Substitutions in a minibinder against a Burkholderiaceae transposase

The target is a transposase from Burkholderiaceae: MFRFDEGLKVYLHRDPVDFRMGINGLSILVEQAMRLNPMTSALFVFGNRRRDRIKILGWGGNGFWLLLKRLEADRFVWPNGGDTITLTAEQLHWLLDGIDLAVIQKHPQRYYARMS

The starting binder is: NFVTEKELKKILSFALQGKVSKMELYEENGETYARIELEGSPKTYIARIKDTPYSLEIDIWEEQ

Predicted structure:
């Protein structure tokens, strides 16, 4: 079961990945490149080169699930930073809405205060 | 199946950041799809769903 509470850990892989990779390829990438446990209570977020698709990998306790979201006429604004970026659930929602996380990081207290 | 219809609505509500007001499942060319409407939004979304005993894959995009 997928959980969306405040304790949810979100790890974003900043560099684009080949979106032909499915659950198996992405779980290996989490383990070997991100050096994290893919079978944990966390979400792992990936983007393609064009930034018009996002994949979210999660562990359901008995198997993986993979969510692919695409924008038909627009692109996700991908964050800058290190190789793996930690997000809150709220920051993930802003990313999914196409909001620039760099703007959010400039004013973090405003966004945390509006946690909805 | 990996997920119930209720759980699918939860995942879709998270991914689309809104309360699902209508979800209509249908089959086309051997694939399972959902047409999704959100409460308070004029937009419609399509999801292609691959639900197996050990995995769930959901591909979502805005219709039109």
């Amino acid at each position: 079961m997928f959980r969306f509470d405040e304790g949810l850990k979100v790890y974003l892989h900043r560099d684009p990945v080949d979106f032909r990779m499915g659950i198996n390829g992405l779980s290996i990438l989490v383990e070997q490149a991100m050096r994290l446990n893919p079978m944990t209570s966390a979400l792992f977020v990936f983007g393609n080169r064009r930034r018009d698709r996002i994949k979210i990998l999660g562990w359901g306790g008995n198997g993986f699930w993979l969510l692919l979201k695409r924008l038909e006429a627009d692109r996700f604004v991908w964050p800058n930073g290190g190789d793996t970026i930690t997000l809150t659930a709220e920051q993930l929602h802003w990313l999914l809405d196409g909001i620039d996380l760099a703007v959010i990081q400039k004013h973090p207290q405003r966004y945390y205060a509006r946690m909805s | 199946n990996f997920v119930t219809e209720k759980e699918l609505k939860k995942i879709l509500s998270f991914a689309l950041q809104g309360k699902v007001s209508k979800m209509e499942l249908y089959e086309e060319n051997g694939e399972t799809y959902a047409r999704i409407e959100l409460e308070g939004s004029p937009k419609t979304y399509i999801a292609r769903i691959k639900d197996t005993p050990y995995s769930l894959e959901i591909d979502i995009w805005e219709e039109q």

All structures and effects here are computed, and none has experimental confirmation.

After D59Q in the binder's fourth strand, predicted affinity falls below that of the starting design, which remains the reference, the best design so far. Binder D59 lies against target L68 and forms a salt bridge with target R70. With glutamine, the binder cannot be placed reliably, perhaps because a neutral amide is a weaker partner for arginine.

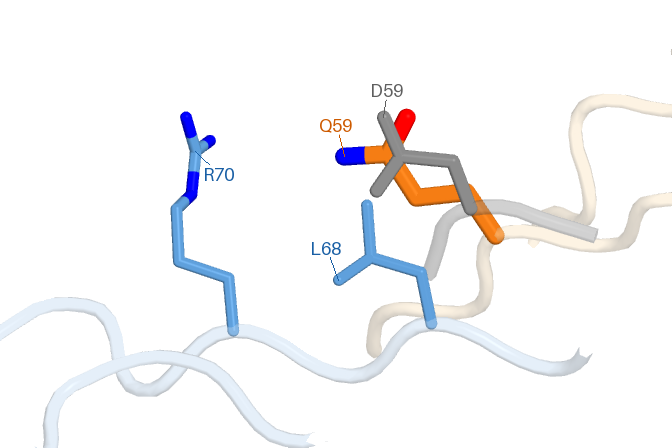
D59Q beside target L68 and R70, with the old side chain gray, the new one orange and target residues blue. Here and below, any dashes link polar atoms that lie close in one sampled model; the text counts only contacts that most of the models share.

If the binder is edited by I58Y, it is expected to bind less strongly. Binder I58, on the same strand, makes backbone hydrogen bonds with target L66 and L68 and touches target L67. The variant's position is uncertain, but a tyrosine ring may be too bulky for this strand pairing.

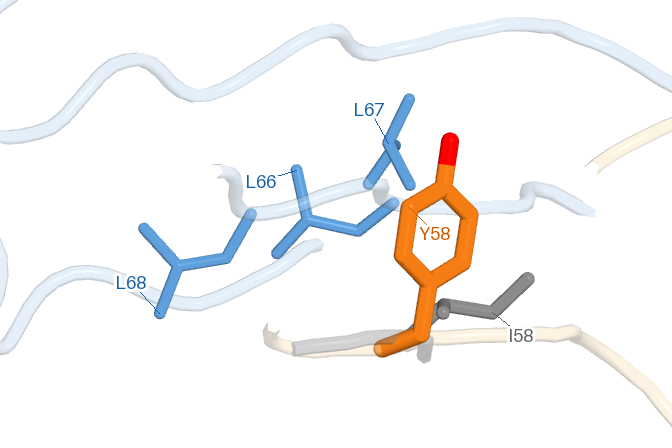
I58Y, overlaid on the earlier pose, with target L66, L67 and L68.

The I11L variant, altered in the first helix, is predicted to engage the target far more strongly than the reference. Isoleucine touches only target F2, whereas leucine also reaches target W65 and L67. Binder F14 gains target I56 and L96, although binder Q17 loses a hydrogen bond to target D97. Branching farther from the backbone seems to suit this hydrophobic patch, and the variant becomes the reference.

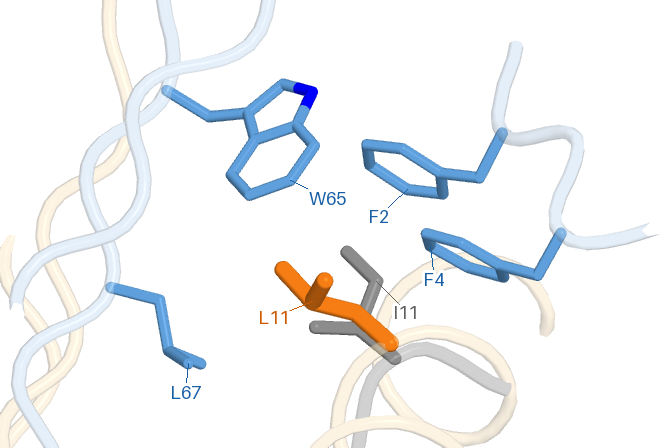
I11L among target F2, F4, W65 and L67.

Predicted affinity after K10F, one residue back along the helix, is greatly reduced. Binder K10 donates a hydrogen bond to the backbone of target F2. A phenyl ring cannot do this, which may be why no dependable complex emerges.

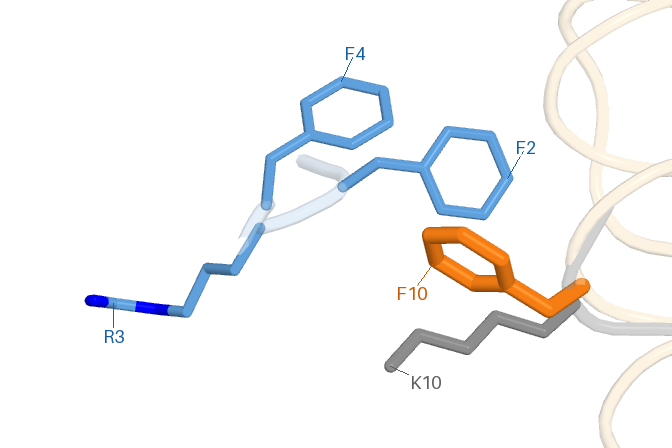
K10F near target F2, R3 and F4.

With Q17E, in the loop after that helix, the binder is expected to bind much less strongly. Binder Q17 hydrogen-bonds to target H93 and rests against target L96 and D97. Glutamate loses that bond and puts a negative charge near D97, so repulsion is a likely cause.

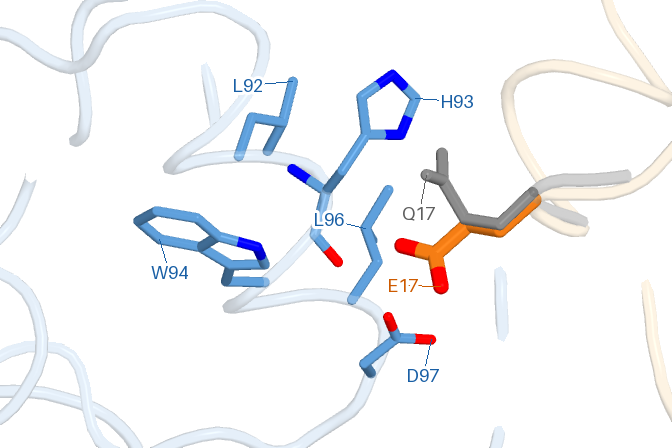
Q17E beside target H93, L96 and D97.

The E57H variant is modelled as engaging the target far less strongly than the reference. Binder E57, in the fourth strand, touches target I23, while the histidine variant has no well-defined binding position. That contact alone does not explain so large a loss.

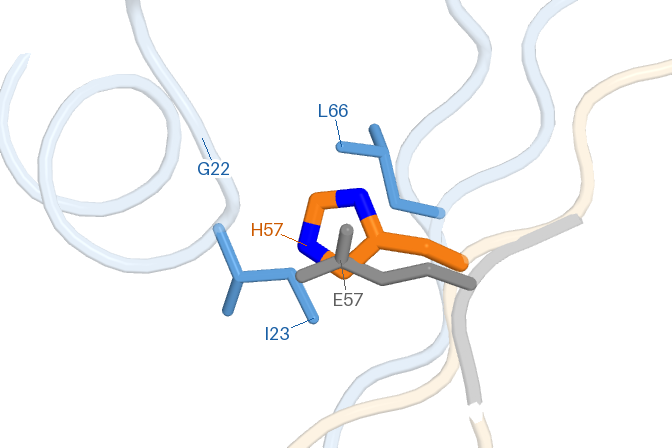
E57H, overlaid on the earlier pose, with target G22, I23 and L66.

Computed affinity after F14N drops sharply. Binder F14 projects from the first helix into a hydrophobic pocket lined by target F4, L43, I56, L92 and L96. The variant cannot be placed with confidence, and a small, polar asparagine probably leaves that pocket poorly filled.

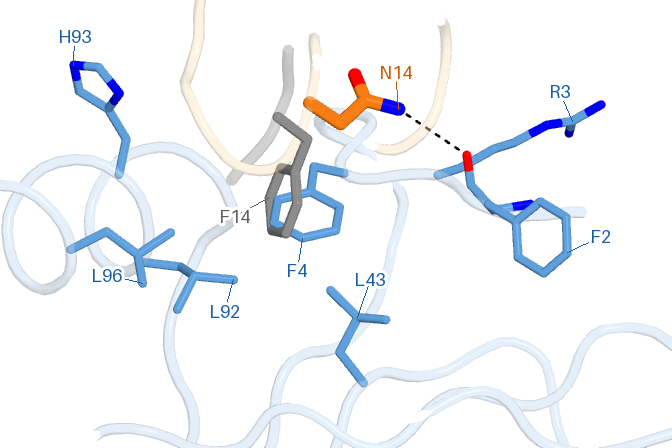
F14N among target F4, L43, L92 and L96.

If the binder carries E7I, earlier in the helix, it is predicted to bind much less strongly. Binder E7 lies against target M1 and F2, and with isoleucine the arrangement of the complex becomes uncertain. These contacts offer no clear explanation, but nonpolar neighbors evidently do not guarantee that a nonpolar substitution helps.

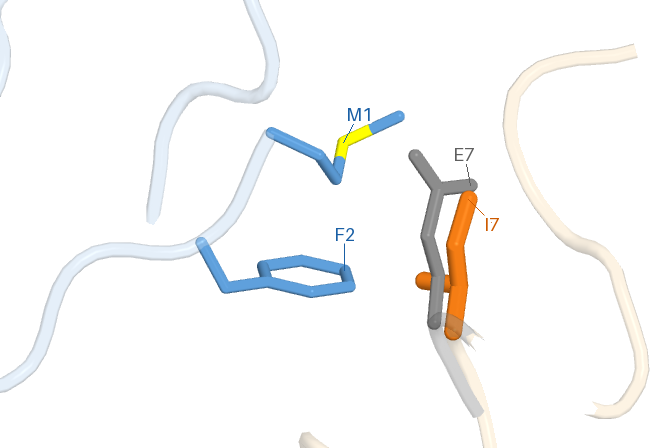
E7I, overlaid on the earlier pose, with target M1 and F2.

The L56M variant, changed in the fourth strand, is predicted to engage the target less strongly than the reference. Methionine keeps the backbone hydrogen bonds to target F64 and L66 but loses leucine's contact with target W65. The compact, branched leucine probably fits the tryptophan better than a flexible chain does.

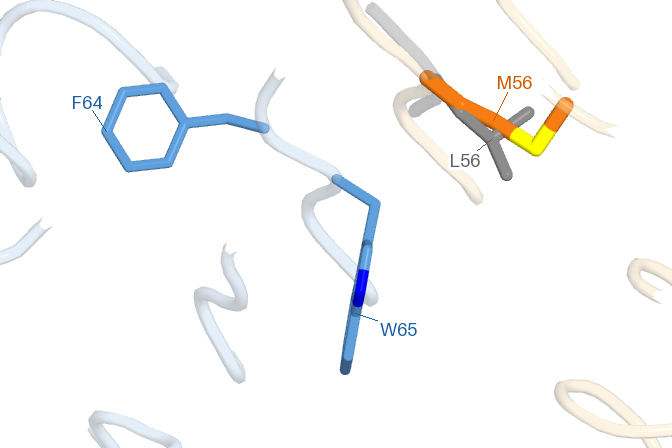
L56M beside target F64 and W65.

Predicted affinity after F14L and I58L together is greatly reduced. Binder L58 preserves the strand pairing with target L66 and L68. Binder L14, however, touches only target F2 and F4, giving up target L43, I56, L92 and L96. An underfilled pocket is plausible, though this trial cannot separate the two substitutions.

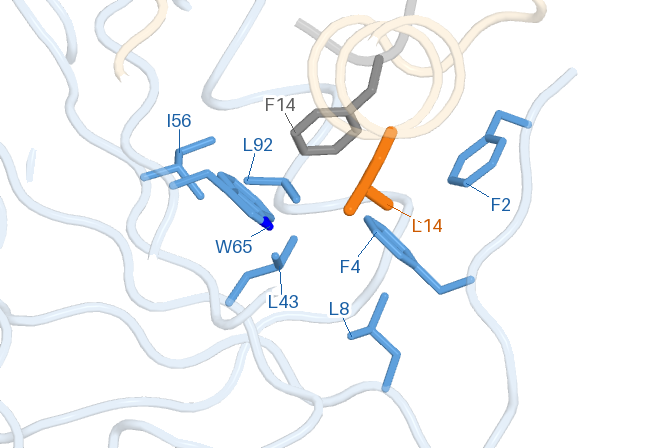
F14L among target F2, F4, L43, I56 and L92.

Given both Y45N and L56Q, the binder is expected to bind far less strongly. Binder position 45, in the third strand, makes no lasting target contact before or after. Binder Q56 keeps its backbone hydrogen bonds but, like methionine, loses target W65. That loss may matter, although Y45N could also disturb the binder's own fold.

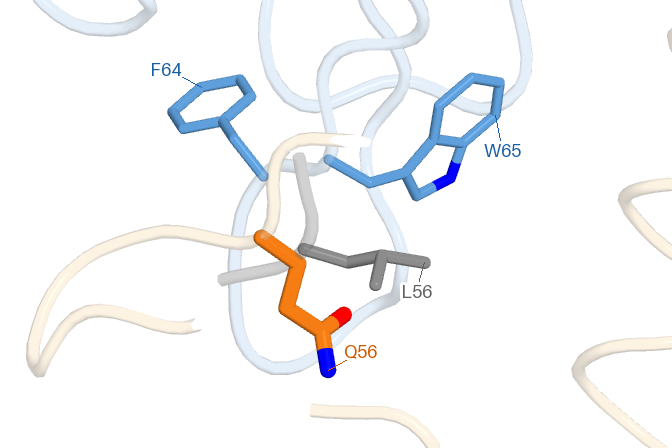
L56Q beside target F64 and W65.

The L11D variant is computed to engage the target much less strongly than the reference. Binder L11 sits among target F2, W65 and L67, and aspartate leaves no trustworthy model of the complex. Burying a charge among these nonpolar side chains is likely to be costly.

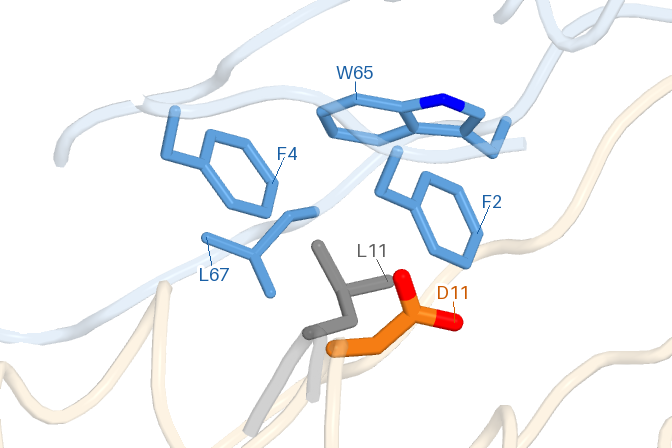
L11D, overlaid on the earlier pose, with target F2, F4, W65 and L67.

Modelled affinity after F14Y falls steeply. Tyrosine adds only a hydroxyl to the ring that occupies the pocket around target L43, I56 and L92, yet the binder no longer settles into a reliable position. The pocket may lack either room or a hydrogen-bond partner for that group.

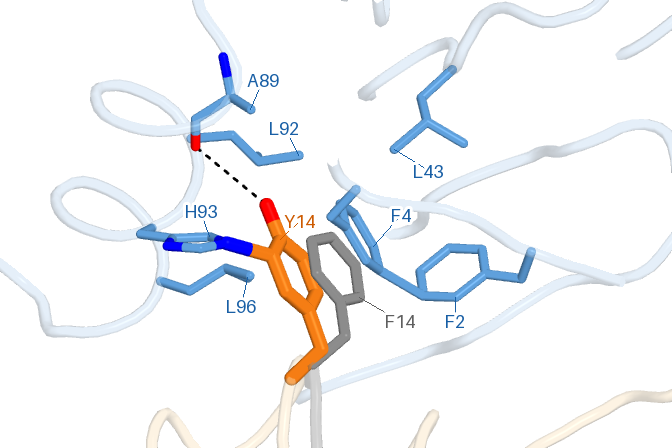
F14Y among target F4, L43, A89, L92 and L96.

If the binder is edited by D59E, it is predicted to bind far more strongly. In the current reference, binder D59 touches target L68 but lacks the salt bridge to target R70 seen in the starting design. Glutamate makes both contacts, and binder Q64 now meets target E72, although binder L11 loses target L67. Together with D59Q, this suggests that the position needs a negative charge, which a longer side chain delivers more readily. The reference now carries I11L and D59E.

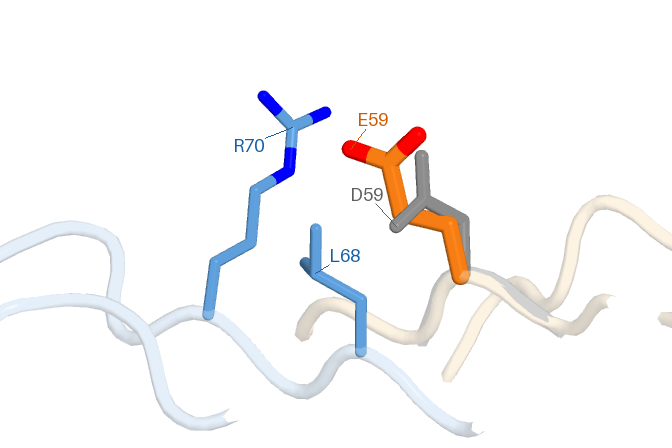
D59E beside target L68 and R70.

The variant combining I58V and I60V is predicted to engage the target more strongly than the reference. Both valines preserve the fourth strand's backbone hydrogen bonds. Binder V58 still touches target L67, while position 60 trades that residue for target K69, and binder F14 gains contact with L67. Smaller, strand-favoring side chains may let helix and strand fit the target more snugly. Neither substitution can be credited alone, and both join the reference.

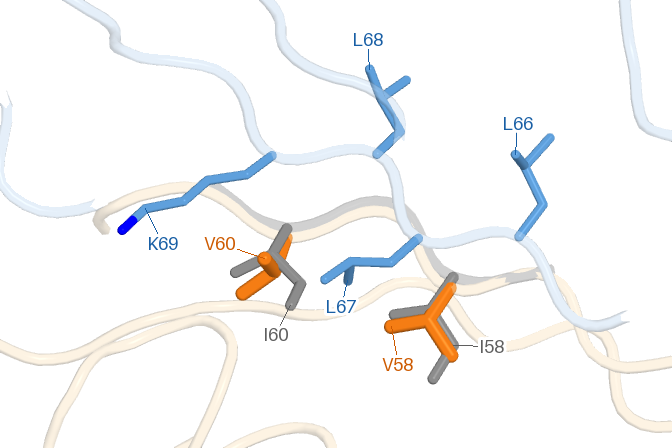
I58V and I60V along target L66, L67, L68 and K69.

Predicted affinity after E7D and Q17N, which each shorten a side chain, is reduced. Binder D7 still touches target F2. Binder N17 hydrogen-bonds to target D97 in place of H93 and no longer reaches target L96, while binder F14 loses target I56, L67 and L96. Looser packing in the pocket may be responsible, and either substitution could contribute.

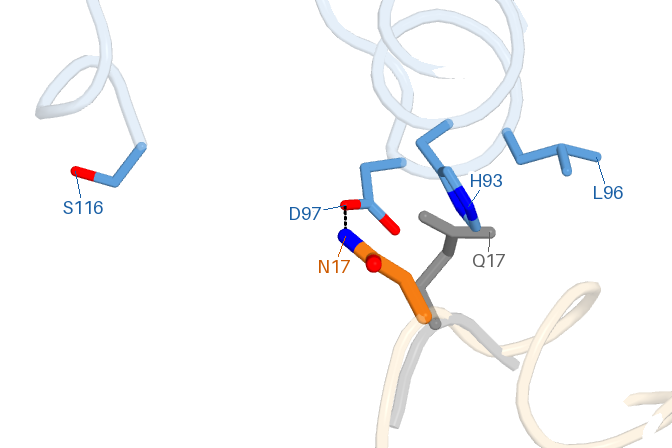
Q17N near target H93, L96 and D97.

With L11I, which restores the starting residue, the binder is expected to bind less strongly. Leucine contacts target F2 and W65, whereas isoleucine contacts target F2 and F4. This agrees with the earlier I11L trial and suggests that reaching W65 is part of leucine's advantage. The reference keeps L11.

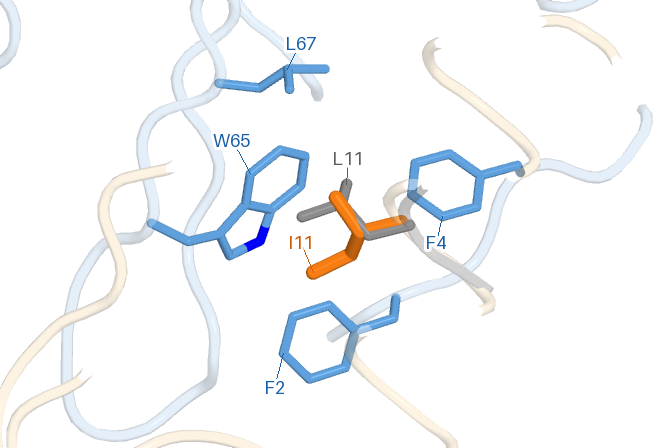
L11I among target F2, F4, W65 and L67.

The best design carries I11L, I58V, D59E and I60V, and is predicted to bind far more strongly than the starting binder: NFVTEKELKKLLSFALQGKVSKMELYEENGETYARIELEGSPKTYIARIKDTPYSLEVEVWEEQ

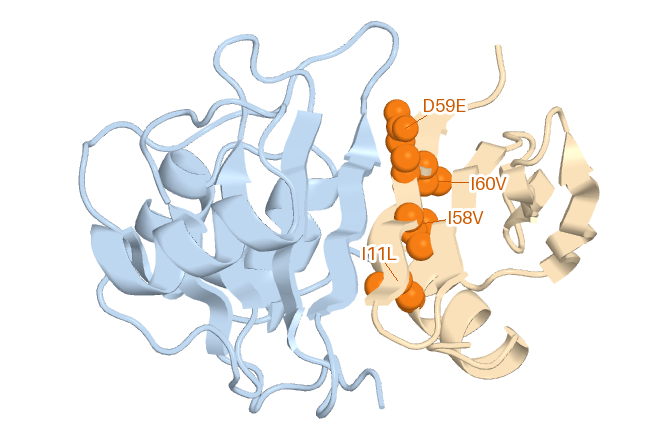
The final complex, with the target pale blue, the binder pale orange and side chains that differ from the start as orange spheres.

Against this target, the predictions favor a binder strand whose positions 56, 58 and 60 pair through their backbone with target F64, L66, L68 and R70. They prefer leucine at 56 against target W65, glutamate at 59 opposite target R70, and valines at 58 and 60, tested only together. On the binder's helix, they favor leucine at 11 against target F2 and W65, and phenylalanine at 14 in the pocket around target F4, I56, L92 and L96. Binder K10 and Q17 supply hydrogen bonds to the target F2 backbone and to target H93, respectively.

The predictions argue against polar or charged groups at binder positions 11 and 14, a bulky ring at 58, loss of charge at 59, and an acid facing target D97. They also favor keeping binder E7, K10 and E57 over the replacements tried, so hydrophobic side chains appear to help where their shape fits the target and not simply wherever it is close.